The binder covers a helical stretch of its target, a bacterial ABM domain-containing protein, together with the adjoining loop and strand. This surface mixes polar side chains with leucines and methionines.

Target sequence: MYVTELLSWQAKDKVTDQAMVLAVEAMLDDLRSLPGFLFQNLSKDSQDNWVEVYFWRTAEDAHQSNERMANKASLQQLMQLIKPESLKMEVMTPLQDSGFFLKNNISL

Starting antibody Fv: VH: QVQLVQSGAEVKKPGASVKVSCKASGYTFTNSAMNWVRQATGQGLEWMGWMFINVDLPGYAQKFQGRVTMTRNTSISTAYMELSSLRSEDTAVYYCARQDGDDDSENGPALDVWGQGTTVTVSS VL: QSVLTQPPSVSAAPGQKVTISCSGSSSNIRYFSVYWYQQLPGTAPKLLIYSNNKRPSGIPDRFSGSKSGTSATLGITGLQTGDEADYYCGTLDFGESLGMVFGGGTKLTVL

This is the structural model for those sequences.
């Protein structure tokens, strides 16, 4: 079974959408190298909150990813764009899915 | 063996600046972030900031923003911390500490090797 | 005040066990691993526990760590007089900008 990690934050004043997208994109090589990485995307909701969704193989992989990314300059650069105290993070166990990973032969 | 050797003790007057050096050996200097932590006599540890050596990118604790500068010279494997506008409250032992540079990302930002400390005394 | 809260002191007799707590928040311990540092008198701190519950080489297994929710605990069994030291928890925090925070420290006295 995989897990879902949901993050949300607000950008600092004068941070453009393009700057935020580029900063998150700059993490992708580091993220792909992490144990258990399955999926990431970035969206912006109607209230201008940024929302990131991850899928990880295990809850431990999700929790350790935060610590492992702390050793990466890419995360430090992203954090400089984020309004202090706005970051929220939750790791959740899926109770139902559409079977995407099994249908695409992605071992979990 | 991994080792961090810091510069010697300093005595400064209020309003001056101090620059502490930290020379690394026994590992690839650019593979790890260098952290600076201080401790006033009889007090706890206080994180000042970190320097991601490979990309020359410092990050400072909010309390020190505007007064601290962290730099490095990779040709001599040395990190530096400069604190300006010194006050008596800045009297402390200043440590450099290596963020674990093992490729095993499970270790995260553990401060696994510490320098011997540099005593900075600010007195009028 | 310290972002991470530790008791200022604990004490026990040789051979006994102690626990040292570290209370944080959802901007730190909930989402990041906890590290423990031992500082013997007159020395630099030393890494004692990393990644919540792992020991560096050379640290005996009578030192243990755990984390639950927004709190962490250091356990020391078979207490020895050489364990008298200050003990600090540390973790990452994103409450301001991403960086490290330490607890206020706990002085362990072996009676």
């Amino acid at each position: 079974m995989y897990v879902t990690e949901l993050l949300s934050w607000q950008a600092k004043d004068k941070v453009t959408d393009q700057a935020m997208v580029l900063a998150v994109e700059a993490m992708l090589d580091d993220l792909r190298s992490l144990p258990g990485f399955l999926f990431q995307n970035l969206s912006k909701d109607s209230q201008d909150n940024w929302v990131e969704v991850y899928f990880w193989r295990t809850a431990e992989d999700a929790h350790q990813s935060n610590e492992r990314m702390a050793n990466k300059a890419s995360l430090q650069q992203l954090m400089q764009l984020i309004k202090p105290e706005s970051l929220k993070m939750e790791v959740m166990t899926p109770l139902q899915d559409s079977g995407f990973f099994l249908k695409n032969n992605i071992s979990l | 063996q991994v080792q961090l050797v810091q510069s010697g003790a300093e005595v400064k007057k209020p309003g001056a600046s101090v620059k502490v050096s930290c020379k690394a050996s026994g590992y690839t200097f650019t593979n790890s972030a260098m952290n600076w932590v201080r401790q006033a006599t009889g007090q706890g540890l206080e994180w000042m900031g970190w320097m991601f050596i490979n990309v020359d990118l410092p990050g400072y604790a909010q309390k020190f923003q505007g007064r601290v500068t962290m730099t490095r010279n990779t040709s001599i494997s040395t990190a530096y911390m400069e604190l300006s506008s010194l006050r008596s409250e800045d009297t402390a032992v200043y440590y450099c500490a290596r963020q674990d540079g093992d490729d095993d990302s499970e270790n995260g930002p553990a401060l696994d090797v510490w320098g011997q400390g540099t005593t900075v005394t600010v007195s009028s | 005040q310290s972002v991470l809260t530790q008791p200022p002191s604990v004490s026990a007799a040789p051979g006994q066990k102690v626990t040292i707590s570290c209370s944080g928040s959802s901007s730190n311990i909930r989402y990041f691993s906890v590290y423990w540092y031992q500082q013997l008198p007159g020395t630099a701190p030393k890494l004692l526990i990393y990644s919540n519950n792992k020991r560096p080489s050379g640290i005996p297994d009578r030192f243990s760590g755990s984390k639950s929710g927004t709190s962490a605990t250091l356990g020391i069994t078979g207490l020895q007089t050489g364990d008298e030291a200050d003990y600090y928890c540390g973790t990452l925090d994103f409450g301001e900008s991403l960086g490290m925070v330490f607890g206020g420290g706990t002085k362990l006295t072996v009676l």

Heavy-chain residues carry the prefix H:, light-chain residues L:, and target residues none. Numbering runs sequentially along each chain. All structures and shifts in binding are computational predictions, unconfirmed by measurement. Each mutant is built on and compared with the baseline, the best design so far.

## Mutant 1: H:109 and L:94

What happens when H:P109A in CDR-H3 is paired with L:F94I in CDR-L3?

Result: Predicted affinity is about the same, and the baseline stays. H:P109 rests against E67, whereas alanine only grazes E67 and A70. Isoleucine at L:94 keeps the phenylalanine's contact with L87 and adds M89, while L:L98 trades L75 for P84. The changes may each matter little, or they may offset one another.

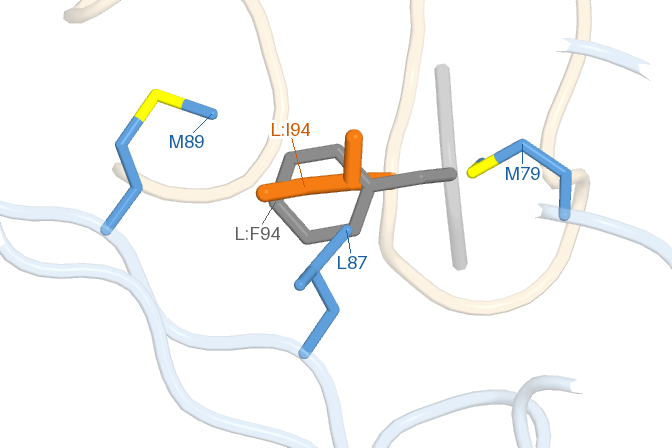
L:F94I is shown with the old side chain gray, the new one orange, and target residues M79, L87 and M89 blue. In every panel, a dashed line is a polar contact in that particular model; some don't hold up in repeat predictions, and the text doesn't count them.

## Mutant 2: L:31

How does L:Y31I in CDR-L1 fare?

Result: It is predicted to bind more weakly and is dropped. The tyrosine lies against M89 and E90, hydrogen-bonds to the M89 backbone, and bonds to N66 through its own backbone. The mutant cannot be placed reliably, but isoleucine lacks the ring and hydroxyl that seem to suit this strand.

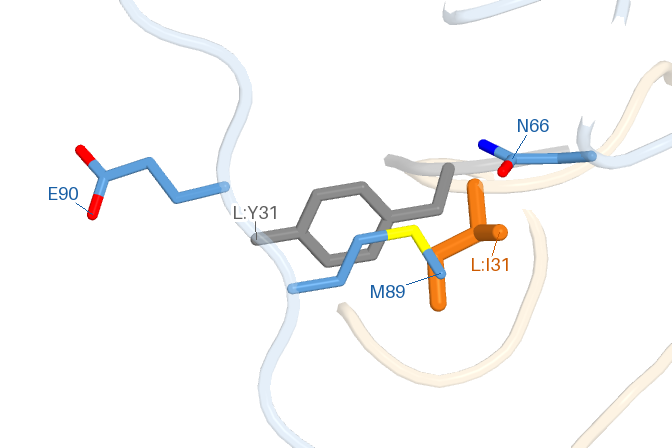
L:Y31I is shown beside N66, M89 and E90.

## Mutant 3: L:31 and L:32

What do L:Y31F and L:F32H do together in CDR-L1?

Result: The calculation disfavors the pair. Phenylalanine lacks the hydroxyl that bonds to the M89 backbone, and histidine puts a smaller, more polar ring where L:F32 meets N66. Either could be responsible, and the mutant's modelled position is too uncertain to say more.

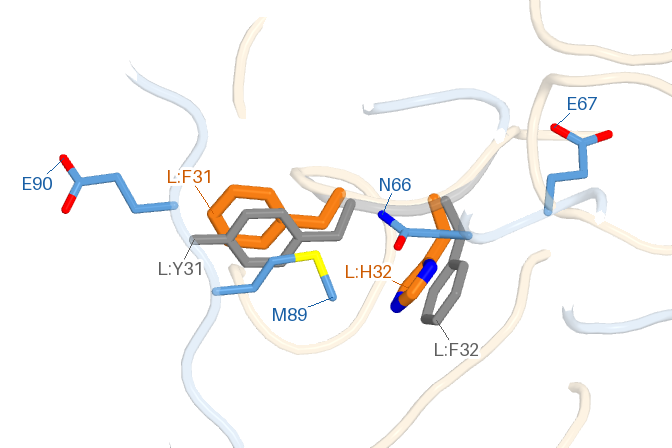
L:Y31F and L:F32H are overlaid on the baseline pose near N66, E67, M89 and E90.

## Mutant 4: L:32 and L:95

Which way does binding move with L:F32Y in CDR-L1 and L:G95K in CDR-L3?

Result: Predicted affinity falls, so neither is kept. One change adds a hydroxyl to the ring beside N66. The other puts a long, charged side chain where glycine skims P84 and E85. Crowding or lost loop flexibility is plausible, but there is no dependable model of this complex.

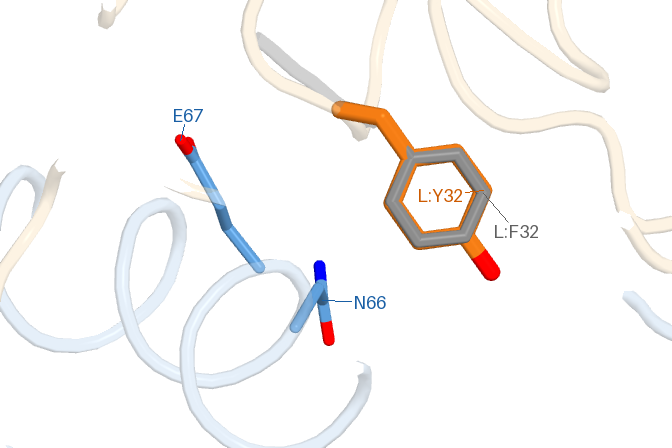
L:F32Y is superimposed on the baseline pose beside N66 and E67.

## Mutant 5: L:30

What is the effect of L:R30Y in CDR-L1?

Result: Affinity is expected to stay about level, and the starting design remains the baseline. The arginine only brushes H63, and tyrosine finds no lasting partner, which fits a position at the edge of the interface.

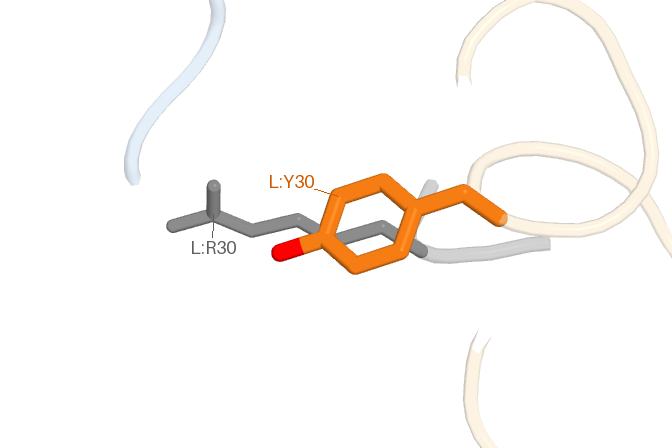
L:R30Y is shown with no target residue near enough to draw.

## Mutant 6: L:94 and L:97

How does CDR-L3 respond to L:F94I with L:S97L?

Result: This is a far better predicted binder and becomes the baseline. L:S97 has no stable contact, but leucine reaches M79 and L87. L:I94 holds L87 and adds M89, which L:F32 now also touches. Covering these nonpolar side chains apparently outweighs losing the H:P109 contact with E67 and the L:Y31 hydrogen bonds to N66 and M89. Neither change is tried alone, so the gain belongs to the pair.

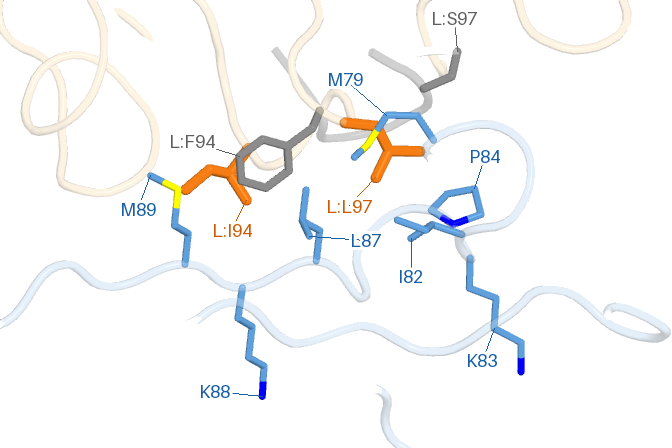
L:F94I and L:S97L are shown with target residues including M79, I82, L87 and M89.

## Mutant 7: L:31 and L:32

What follows from L:Y31T and L:F32Q in CDR-L1?

Result: The pair is expected to reduce affinity greatly and is set aside. In this baseline, L:Y31 spans M89, E90 and V91 and hydrogen-bonds to the V91 backbone, while L:F32 covers N66 and M89. The mutant has no trustworthy placement, but smaller polar side chains probably cannot replace the broad faces of two rings.

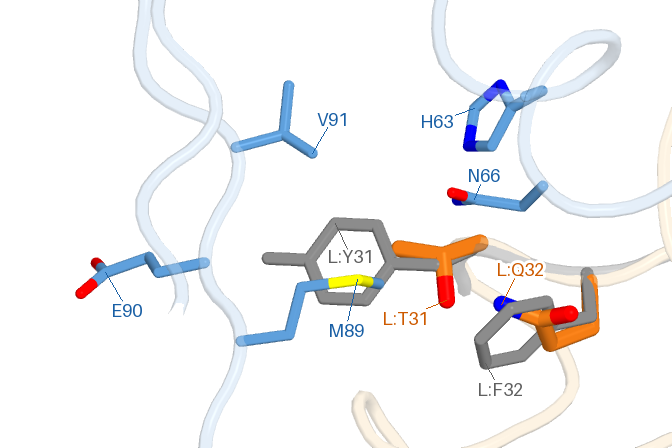
L:Y31T and L:F32Q are laid onto the baseline pose near N66, M89, E90 and V91.

## Mutant 8: L:98

What does L:L98A do in CDR-L3?

Result: Predicted affinity falls sharply, and leucine stays. L:L98 sits against the helix at L75, whereas alanine merely grazes A70. H:F52 also loses touch with A73. Shortening the side chain likely leaves a gap in the hydrophobic interface.

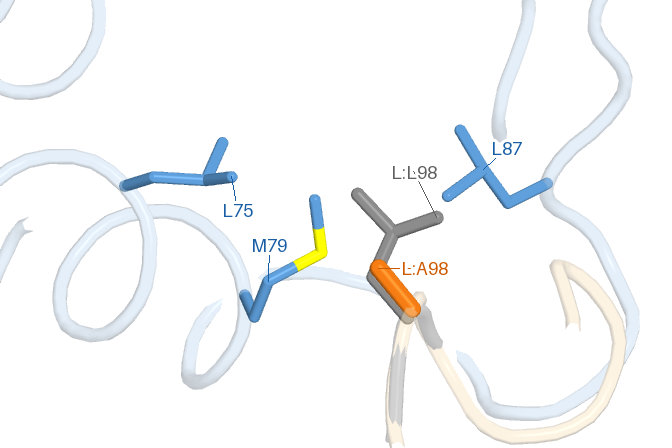
L:L98A is shown with L75, M79 and L87.

## Mutant 9: L:97

How does L:L97F in CDR-L3 compare with the baseline?

Result: It is a far poorer predicted binder and is not kept. Phenylalanine retains M79 and L87 and adds I82 and P84, and H:P109 and L:L98 gain contacts too. However, the heavy chain loses hydrogen bonds from H:W50 to Q76 and from the H:P58 backbone to Q80, along with the H:F52 contact with A73. The larger ring may gain its local contacts at the expense of the fit of CDR-H2.

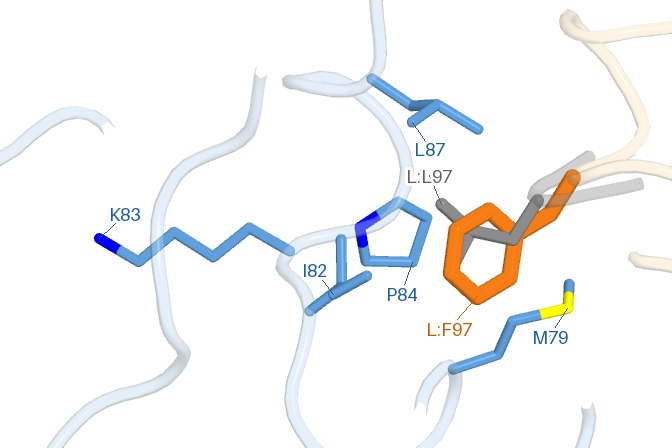
L:L97F is shown among M79, I82, K83, P84 and L87.

## Mutant 10: H:50

What comes of H:W50S in CDR-H2?

Result: The change is expected to enhance affinity and joins the baseline. Serine hydrogen-bonds to Q76, as tryptophan does, with much less bulk. H:L57 gains contact with A73 and a backbone hydrogen bond to Q76, and H:Q99 bonds to the A70 backbone. The smaller residue seems to let its neighbors settle against the helices.

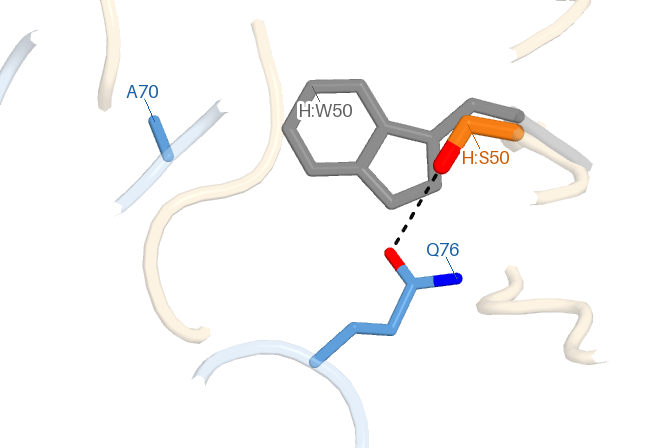
H:W50S is shown next to A70 and Q76.

## Mutant 11: H:52 and L:97

Where do H:F52I in CDR-H2 and L:L97I in CDR-L3 take the design?

Result: The calculation strongly disfavors them, and the baseline holds. H:I52 keeps N71, K72 and Q76 but loses A73. L:I97 keeps M79 and I82 but exchanges L87 for P84. Although H:Q99 now presses against N71, its bond to A70 disappears, as do those from H:S50 and H:L57 to Q76. Both sites remain hydrophobic, so shape is the likely problem, at either or both.

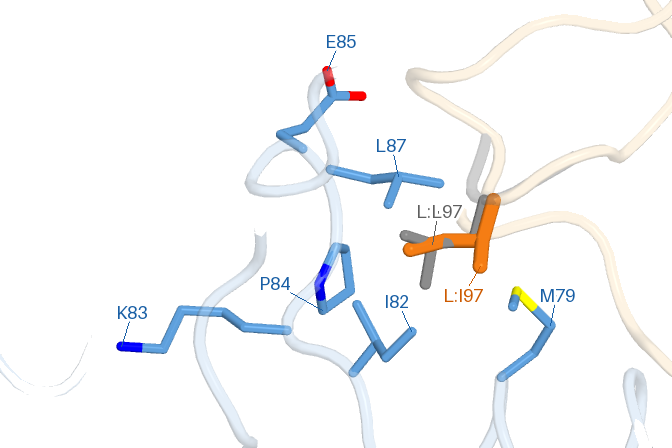
L:L97I is shown with target residues including M79, I82, P84 and L87.

## Mutant 12: H:101

How does H:G101V in CDR-H3 affect binding?

Result: The mutant is predicted to bind more tightly and becomes the baseline. Glycine hardly reaches N71, while valine rests against it, probably filling unused space beside a residue that CDR-H3 already engages. The backbone hydrogen bond from L:Y31 to N66 also returns.

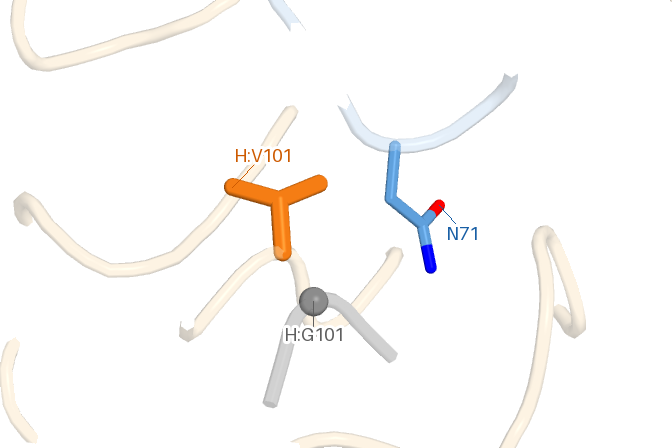
H:G101V is shown beside N71.

## Mutant 13: H:31 and L:33

What happens with H:N31D in CDR-H1 and L:S33Y in CDR-L1?

Result: Predicted affinity hardly moves, and neither is adopted. H:31 makes no lasting contact in either form. L:S33 hydrogen-bonds to H63 and E67. Tyrosine instead lies across E60, H63, Q64 and E67, bonding to E60 and, through its backbone, to E67. L:L92 also picks up A70. The contacts do not explain why this wider footprint brings no gain.

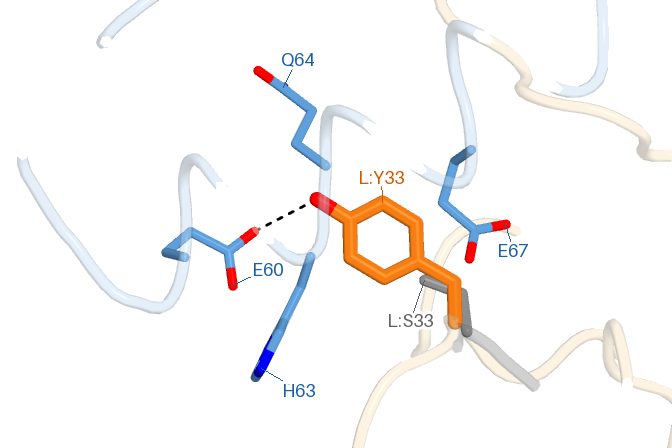
L:S33Y is shown with E60, H63, Q64 and E67.

## Mutant 14: H:57 and L:33

How do H:L57I in CDR-H2 and L:S33D in CDR-L1 fare together?

Result: The mutant is predicted to bind far more weakly and is discarded. The Fv sits differently on the target. H:57 leaves A73, Q76 and Q77 for L81, and L:33 leaves H63 and E67 to bond with N71. Aspartate may be repelled by E67, and isoleucine's branch near the backbone may fit the helix poorly, but the two effects cannot be separated.

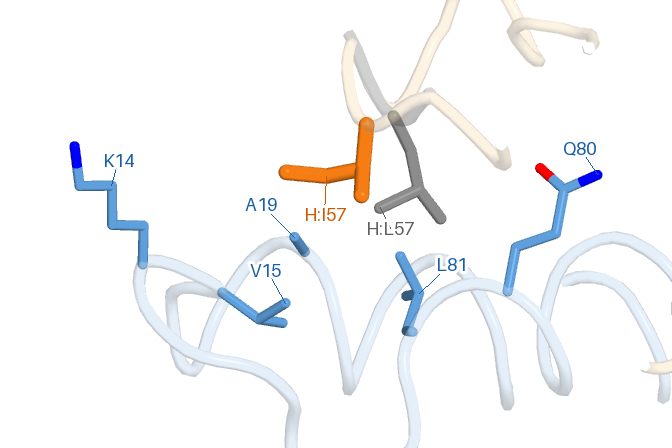
H:L57I is shown near K14, V15, A19, Q80 and L81, with the baseline binder laid onto the new pose.

## Mutant 15: H:52 and H:101

What is the effect of H:F52Q in CDR-H2 with H:V101L in CDR-H3?

Result: The pair is expected to reduce affinity and is not carried forward. Glutamine touches A73 and bonds to its backbone, but gives up the ring's contacts with N71, K72 and Q76. Leucine meets N71 as valine does. L:L97 gains P84, while the bonds from H:S50 to Q76 and from H:Q99 to A70 vanish. Losing the ring is a plausible cause, though the larger leucine could contribute.

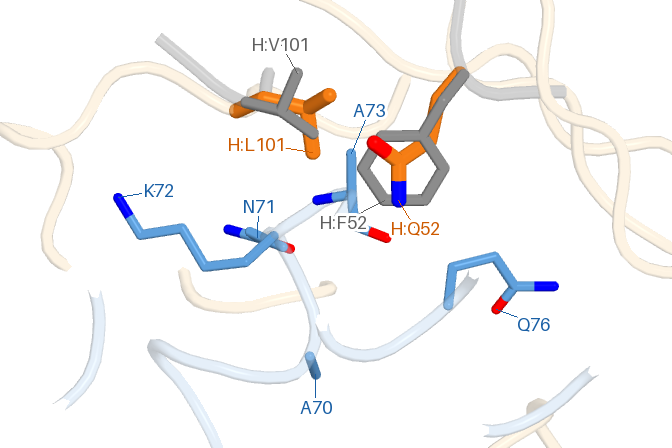
H:F52Q and H:V101L are shown with A70, N71, K72, A73 and Q76.

## The best design

Mutant 12 ranks highest. It carries H:W50S, H:G101V, L:F94I and L:S97L, and is a far better predicted binder than the starting Fv.

Its sequence: VH: QVQLVQSGAEVKKPGASVKVSCKASGYTFTNSAMNWVRQATGQGLEWMGSMFINVDLPGYAQKFQGRVTMTRNTSISTAYMELSSLRSEDTAVYYCARQDVDDDSENGPALDVWGQGTTVTVSS VL: QSVLTQPPSVSAAPGQKVTISCSGSSSNIRYFSVYWYQQLPGTAPKLLIYSNNKRPSGIPDRFSGSKSGTSATLGITGLQTGDEADYYCGTLDIGELLGMVFGGGTKLTVL

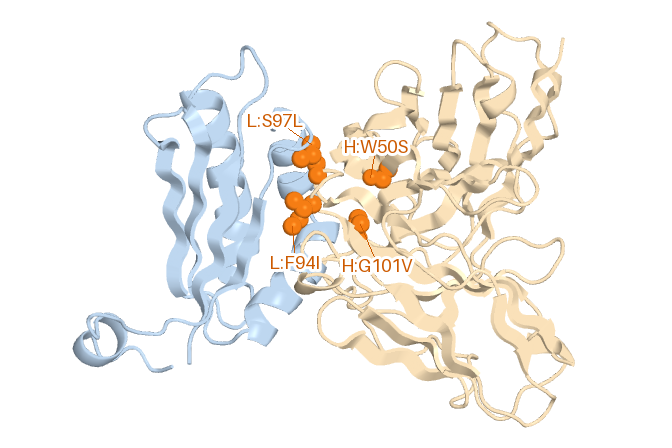
The whole final complex is shown with the target pale blue, the binder pale orange, and side chains that differ from the start as orange spheres.

## What this target wants

Over the hydrophobic patch of L75, M79, I82, L87 and M89, the predictions favor aliphatic side chains: L:I94, L:L97 and L:L98. Size matters, since both alanine at L:98 and phenylalanine at L:97 are strongly disfavored. Beside N66 and the strand from M89 to V91, they favor the aromatic pair L:Y31 and L:F32 over every replacement tried.

Around N71 and Q76, the models favor hydrogen bonds surrounded by close packing. A small polar H:S50, H:Q99 and the loop backbones supply the bonds, while H:F52, H:L57 and H:V101 supply nonpolar surface. Nearby, H:D103 forms a salt bridge with K72, and the hydroxyls of L:S33 and L:Y35 serve E67.

Paired changes also suggest, less firmly, avoiding an acid at L:33, isoleucine at H:57 or L:97, and loss of the H:52 ring. Overall, the predictions favor added contact that leaves the heavy chain's hydrogen bonds to Q76 intact.